An arginine juts from a helix of the damage-inducible protein DinB, from Alphaproteobacteria, offering a positive charge beside a patch of phenylalanine, alanine and glycine. That surface was the target for a 69-residue minibinder with three helices. Nothing here was tested at the bench: the structures and all effects on binding are a model's predictions.

The target sequence: MLLAADHVRLLARYNAWQNAQVMRAVDGVSLKLLTEDHGAFFGSILGTLNHILWADRLWLHRFGAKVATPEGSMEASTTLTPTGAAWSAERFATDGALRLWARDLHSIDLTGDLRWFSAVKGAEVSRPMALCVTHFFNHQTHHRGQVHAMLTRAGLPAPVTDLVFMPEEAQ

The starting binder: MNEKLFKEMYEVLKKVLIKFFGFNDKQVKEFEKEFKERFKEYEEIEDKDLLINIMNDAAYDILEKILDQ

Predicted structure:
């Protein structure tokens, strides 16, 4: 599988653009509304946002970014941060770390295998790096789609998602 | 310049810079100066969502610049 480092940089920027819109959408929203179960796979808006953040930190640590592994198990990931404000701060920090990692990425770094210890399998696993990075962004988009649906149902602003409308970098 | 918006964004950013990126006092002061200057450059923007998006990008750019020093 072939993946260019510039494509990863584009997706890292898109990720931050999407998350910034979510941060604005949940700003000042009551904890009750953010934790209300909407029947999503992870239940609530905040629960789903926390799960994405948890998974992102785990993968970024595996990629060698300067990110600590997340606290707690995948099952507890929905409670990673206690409030919308806490989520926003930690999401911003994680997006900063992602941008730094992607900035320094070379395409050769994407041609080999990634190795990590899998708690689920109780063993070391090895998978193509490009596959893991592709999964990382695909997983974000999948669950952000669930968040978008919950925001819309709750009458909150939802992100503009079409990549073609992402503003160009300031000069 | 929307002073309330600047204060809200910077209060959060300062905590993040210290906790997650290990900024010392000098780095925090440098970030605040550059972030404030960027806010002034865009003070005529009335669309708050657009301004917030621009300033988030600026925050990441300033962060990256300081960490490269």
């Amino acid at each position: 599988m072939l993946l260019a480092a510039d494509h990863v940089r584009l997706l890292a920027r898109y990720n931050a653009w999407q998350n910034a819109q979510v941060m604005r959408a949940v700003d000042g929203v009551s904890l009750k509304l953010l934790t209300e179960d909407h029947g999503a796979f992870f239940g609530s808006i905040l629960g789903t946002l926390n799960h994405i953040l948890w998974a992102d930190r785990l993968w970024l640590h595996r990629f060698g970014a300067k990110v600590a592994t997340p606290e707690g198990s995948m099952e507890a990931s929905t409670t990673l941060t206690p409030t919308g404000a806490a989520w926003s701060a930690e999401r911003f920090a994680t997006d900063g770390a992602l941008r730094l990692w992607a900035r320094d990425l070379h395409s050769i770094d994407l041609t080999g295998d990634l190795r990590w210890f899998s708690a689920v399998k109780g063993a070391e696993v090895s998978r193509p790096m490009a596959l893991c990075v592709t999964h990382f962004f695909n997983h974000q988009t999948h669950h952000r789609g669930q968040v978008h649906a919950m925001l819309t149902r709750a009458g909150l602003p939802a992100p503009v998602t079409d990549l073609v409308f992402m503003p160009e970098e300031a000069q | 310049m929307n002073e309330k918006l600047f204060k809200e964004m910077y209060e959060v950013l300062k905590k993040v810079l210290i906790k997650f990126f290990g900024f010392n006092d000098k780095q925090v002061k440098e970030f605040e100066k550059e972030f404030k200057e960027r806010f002034k450059e865009y003070e005529e923007i009335e669309d708050k969502d657009l301004l917030i998006n621009i300033m988030n990008d600026a925050a990441y750019d300033i962060l990256e610049k300081i960490l490269d020093q």

The arginine is the target's R99, and the binder initially met it with D57, D61 and E64 from helix 3. Binder helix 1 lay against the target's F92 and A93. Each candidate edited the baseline, meaning the best binder so far, and was compared with it.

The first candidate changed D to E at position 57, where the aspartate formed a salt bridge with the target's R99. The prediction came out about level, and the baseline stayed. The longer glutamate reached the target's R13 as well as R99, but an extra salt bridge may be worth little where water competes for the charges.

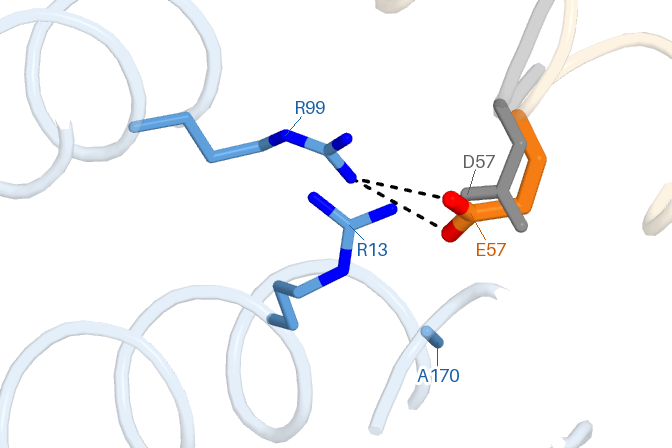
D to E at position 57, with the old side chain gray, the new one orange and target residues R13, R99 and A170 blue. These views use one predicted model apiece and draw its polar contacts as dashes; a bond that most other predictions lack is treated as absent in the text.

Next came F to L at position 20 and D to A at position 57. The ring had rested on the target's E90 and A93, while the acid paired with R99. This candidate came out behind in the prediction. The model could not place it reliably, and either the smaller nonpolar surface or the missing charge could have been responsible.

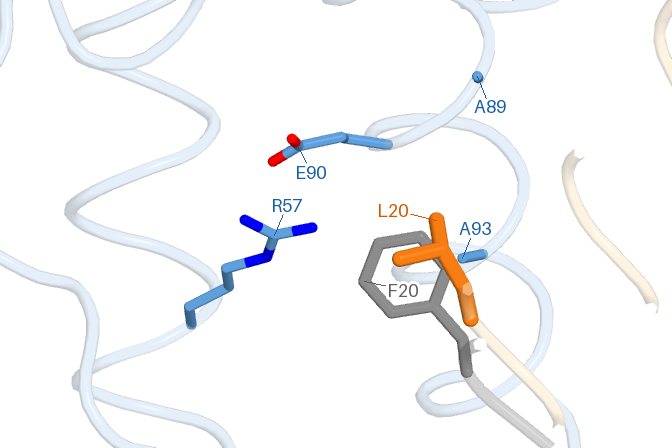
F to L at position 20, near target R57, A89, E90 and A93.

Near the end of helix 3, D to M at position 68 replaced the salt-bridge partner of the target's R103. The result was less likely to bind, by the model, and had no dependable pose. A greasy side chain may be a poor neighbor for that arginine.

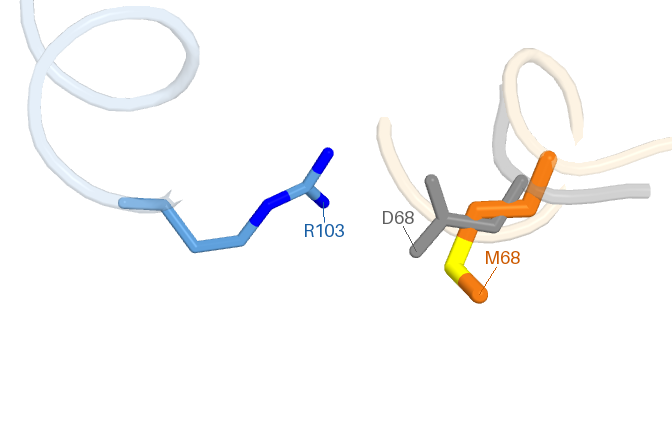
D to M at position 68, beside target R103.

In helix 1, L to Y at position 13 accompanied F to R at position 20. The leucine had touched the target's F92, and the phenylalanine E90 and A93. Together the edits were expected to hurt. The binding geometry became uncertain, perhaps because polar groups had entered a largely nonpolar contact.

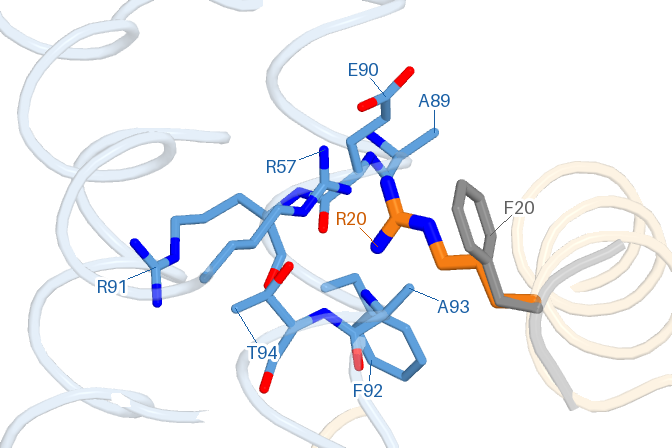
F to R at position 20, overlaid on the earlier pose, with target R57 and A89 through T94.

Another candidate combined V to L at position 28 with N to T at position 53. The valine, in helix 2, had no lasting target contact, and the asparagine only grazed the target's W17, R24 and P167. The score was essentially unmoved, so neither edit was kept. Binder T53 settled against P167 and binder V16 reached F92, with no evident net benefit.

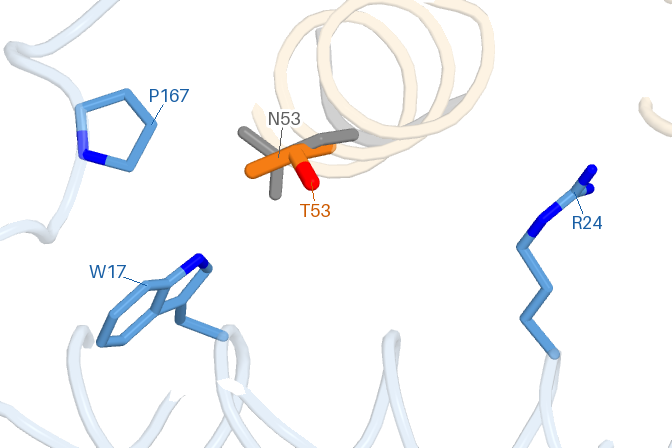
N to T at position 53, with target W17, R24 and P167.

V to I at position 16 came with D to N at position 61. The valine had sat on the target's A89 and A93, and the aspartate had paired with R99. The modelled interface improved greatly, and both edits entered the baseline.

Binder I16 added the target's F92 to its contacts. Binder N61 hydrogen-bonded to R99 and the backbone of A170, while binder R38 bonded to the backbone of Q171. Isoleucine's extra carbon may have filled a gap, and a neutral amide may have eased repulsion among the acids around R99, but their shares cannot be separated.

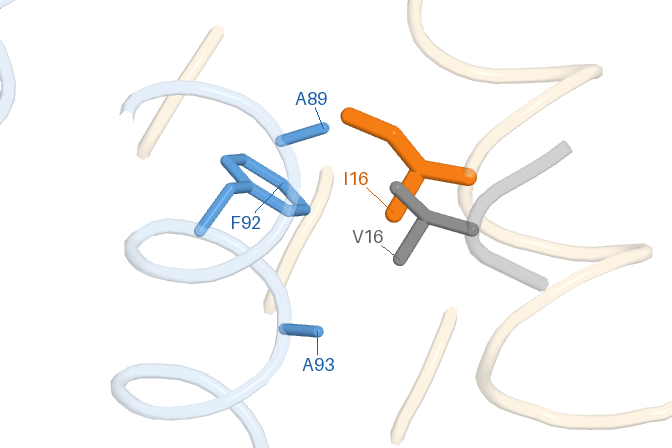
V to I at position 16, against target A89, F92 and A93.

Then came Y to K at position 42, where the tyrosine brushed the target's A170 and Q171, and D to R at position 49, where the acid paired with R24. The candidate was far inferior by the score, with no trustworthy placement. Facing one arginine with another is a plausible cause, though the lysine could have contributed.

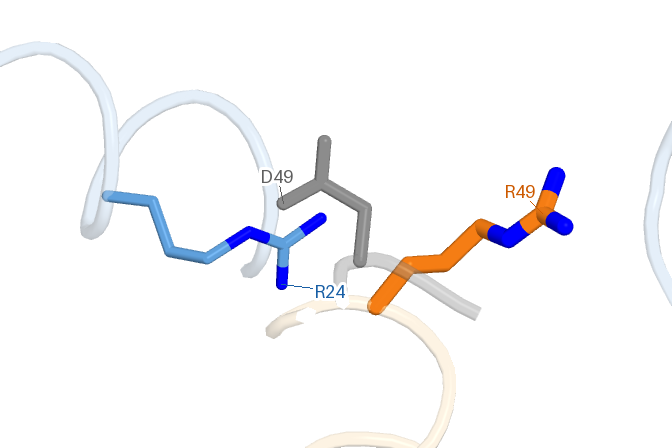
D to R at position 49, overlaid on the earlier pose beside target R24.

F to L at position 21 was paired with E to D at position 64. The ring had touched the target's A93, while the glutamate bridged to R99 and lay against L100. Binding became much less likely, by the model. No clear pose emerged, and either shortened side chain might have fallen short of its partners.

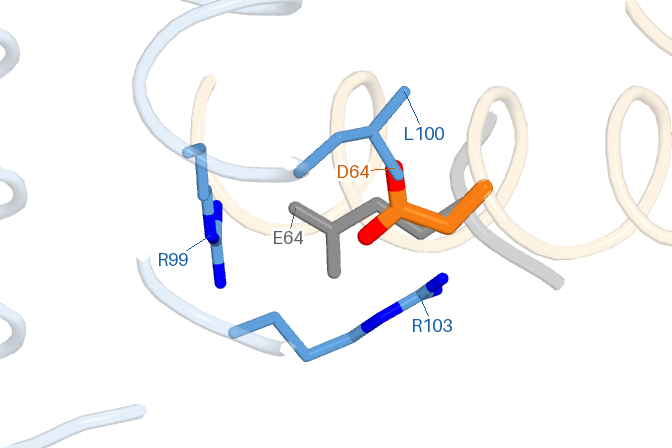
E to D at position 64, with target R99, L100 and R103.

A single edit, I to F at position 52, replaced a side chain that leaned on the target's R24. It came out far ahead in the prediction and joined the baseline. The ring spanned the target's A20, M23 and R24, probably covering nonpolar surface beyond isoleucine's reach. Elsewhere, binder N56 gained contact with A20 and F92 and binder F21 with L100, while binder F20 left E90.

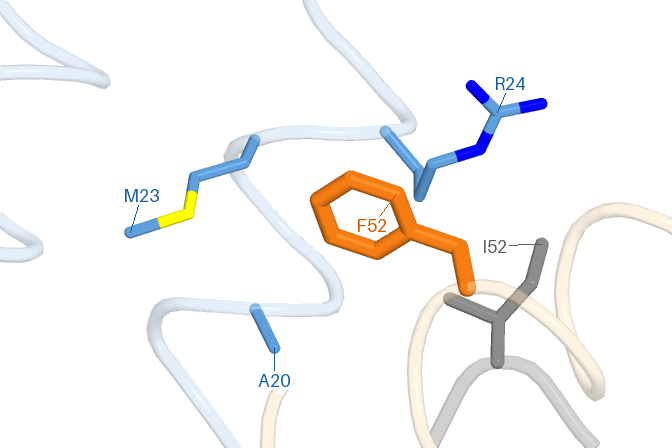
I to F at position 52, against target A20, M23 and R24.

The following candidate made Y to H at position 60 and N to D at position 61. The tyrosine had covered the target's F92, D95, G96 and R99 and hydrogen-bonded to the F92 backbone; the asparagine had bonded to R99 and the A170 backbone. The modelled interface deteriorated sharply, leaving no reliable structure to inspect. Restoring the acid may have crowded negative charges together, but neither edit was isolated.

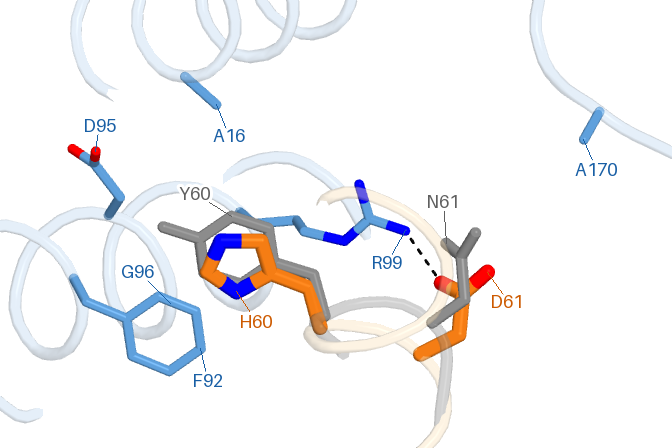
Y to H at position 60 and N to D at position 61, with target residues including F92, R99 and A170.

D to N at position 49 altered the salt-bridge partner of the target's R24, alongside L to F at position 63, where the leucine skimmed F92 and L100. The pair was inferior by the score. Binder N49 held R24 through a hydrogen bond, F63 touched the target's G96, and binder E64 lost its bridge to R99. Weaker charge pairing probably outweighed the new packing.

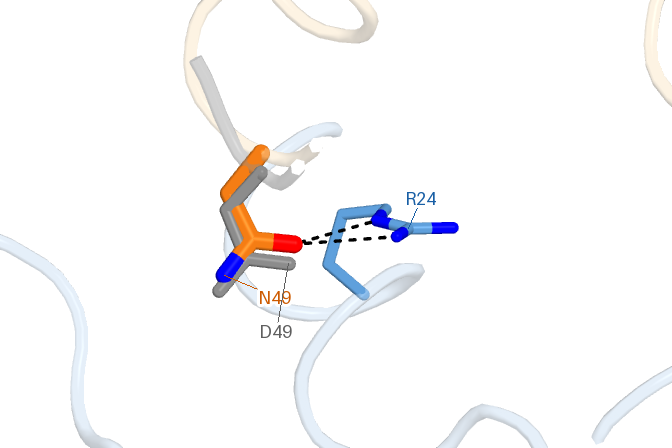
D to N at position 49, beside target R24.

Two aromatic rings arrived with N to Y at position 53 and N to F at position 61. The first asparagine had lightly touched the target's A20 and Q21; the second had bonded to R99 and A170. This candidate fell far behind in the prediction and could not be positioned with confidence. Phenylalanine cannot make the amide's hydrogen bonds, which may be part of the reason.

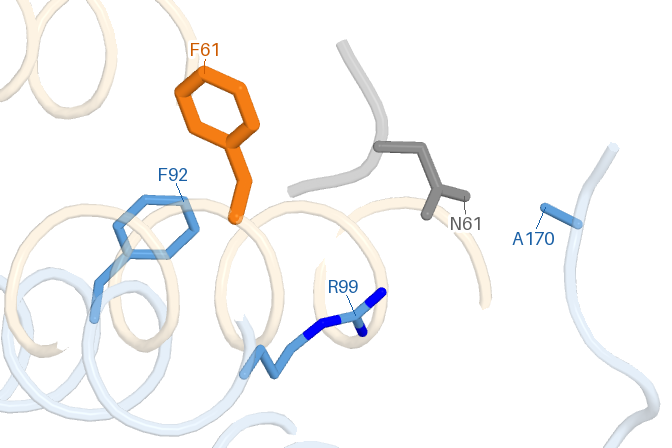
N to F at position 61, overlaid on the earlier pose with target F92, R99 and A170.

A to K at position 59 and D to V at position 68 changed, respectively, a contact with the target's F92 and the bridge to R103. They were expected to hurt badly. The pose was unresolved, but a long, charged lysine seems ill suited to an alanine's space, and valine offers the arginine no polar partner.

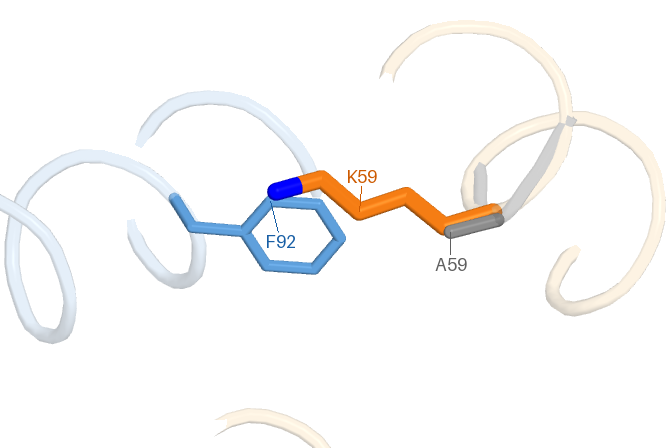
A to K at position 59, overlaid on the earlier pose beside target F92.

F to S at position 21 came with F to Y at position 52. The first ring had covered the target's A93, G96 and L100, and the second A20, M23 and R24. The modelled interface deteriorated severely. Serine made no stable contact, tyrosine kept only R24, and binder I16, N56 and A59 each lost packing, although binder Y60 gained the target's A16. Added polarity at either site may have loosened the fit.

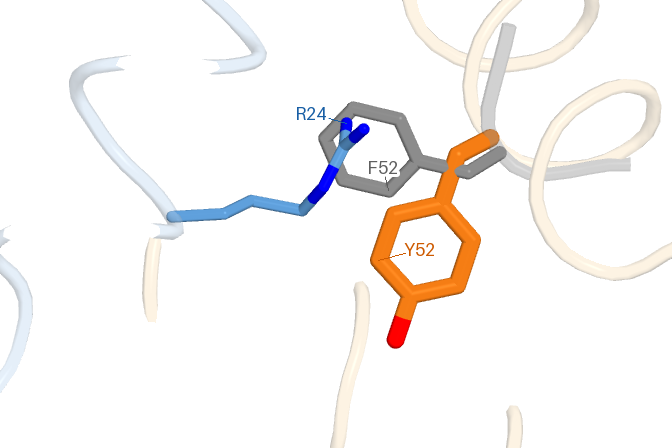
F to Y at position 52 beside target R24, with the old binder overlaid on the new pose.

E to D at position 64 was then tried alone, shortening the acid that bridged to the target's R99 and touched L100. By the model, this binder was far less likely to bind. Aspartate lay against L100 and R103 but lost the bridge. Since the charge was unchanged, reach is the likely explanation.

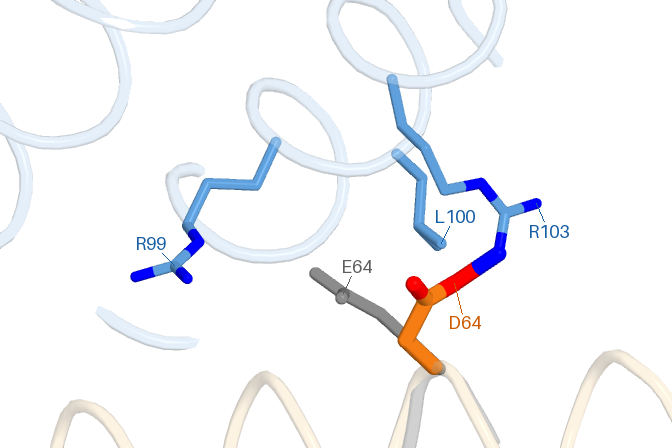
E to D at position 64, among target R99, L100 and R103.

Y to H at position 60 returned, now with D to S at position 68. The tyrosine had lain across the target's F92, D95, G96 and R99, and the aspartate had paired with R103. The candidate was superior by the score and became the baseline.

Histidine kept the packing except at G96 and gave up the backbone hydrogen bond, while serine scarcely reached R103. Binder E64 newly packed against R99 and made a backbone hydrogen bond with R103, so the helix may have seated more closely. Histidine's acceptability here casts suspicion on the aspartate at position 61 in the earlier pairing.

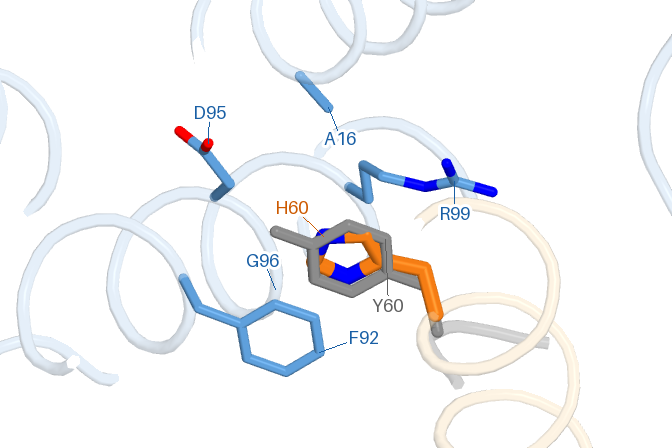
Y to H at position 60, with target A16, F92, D95, G96 and R99.

A to I at position 58 was combined with S to E at position 68. The alanine had no consistent target contact, and the serine only a glancing one with R103. The prediction put this candidate far behind, without a credible pose. The contacts do not explain why, since an acid near an arginine would ordinarily seem reasonable.

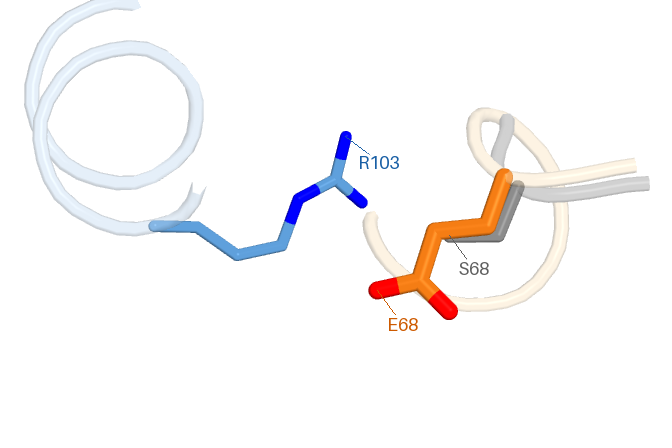
S to E at position 68, overlaid on the earlier pose beside target R103.

A to W at position 59 enlarged a side chain that sat against the target's F92. The edit was expected to hurt greatly, and the model found no convincing arrangement. Together with the lysine candidate, this suggests there was room for only a small residue.

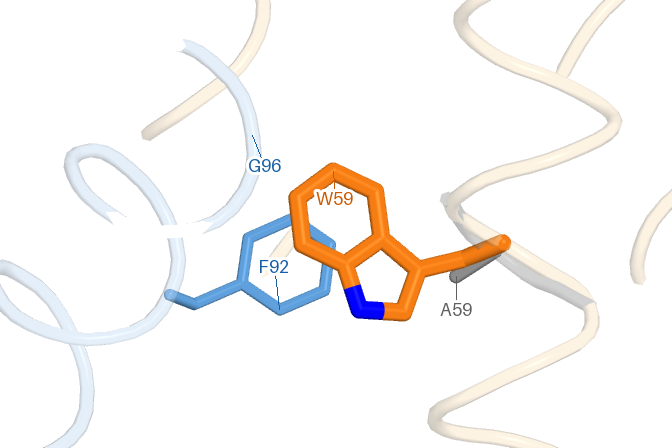
A to W at position 59, overlaid on the earlier pose with target F92 and G96.

The best design overall carried V to I at position 16, I to F at position 52, Y to H at position 60, D to N at position 61 and D to S at position 68. It came out far ahead of the start in the prediction, with a confidently modelled interface.

Its sequence: MNEKLFKEMYEVLKKILIKFFGFNDKQVKEFEKEFKERFKEYEEIEDKDLLFNIMNDAAHNILEKILSQ

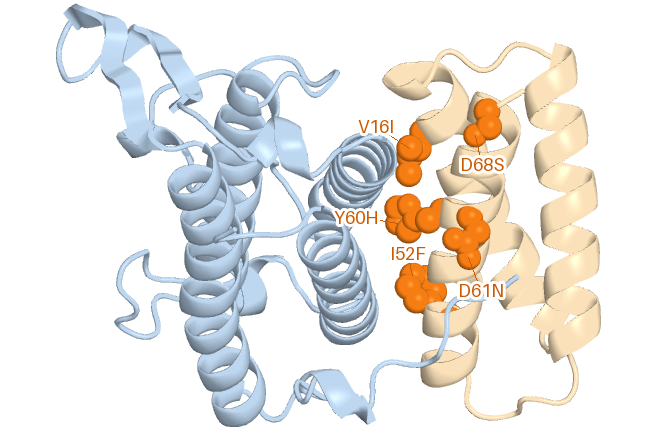
The final complex, with the target pale blue, the binder pale orange and side chains that differ from the start as orange spheres.

For this target, the predictions favor a nonpolar binder face with well-placed polar groups around it. Binder L13, I16, F20, F21 and L67 cover the target helix from A89 to L100, with a small A59 against F92 and a ring at position 60 beside it. Phenylalanine at position 52, spread over the target's A20, M23 and R24, is the clearest individual gain.

At the target's arginines, the predictions favor a full-length glutamate at position 64 and either acid at 57 for R99. Paired edits also point to a neutral asparagine at 61 and to aspartate at 49 for R24, while the salt bridge to R103 appears dispensable with S68 and H60 together. They disfavor bulk at 59, a shorter acid at 64 and greasy residues at 68 and, less certainly, a positive charge at 49 or smaller or more polar replacements for the binder's phenylalanines at the interface.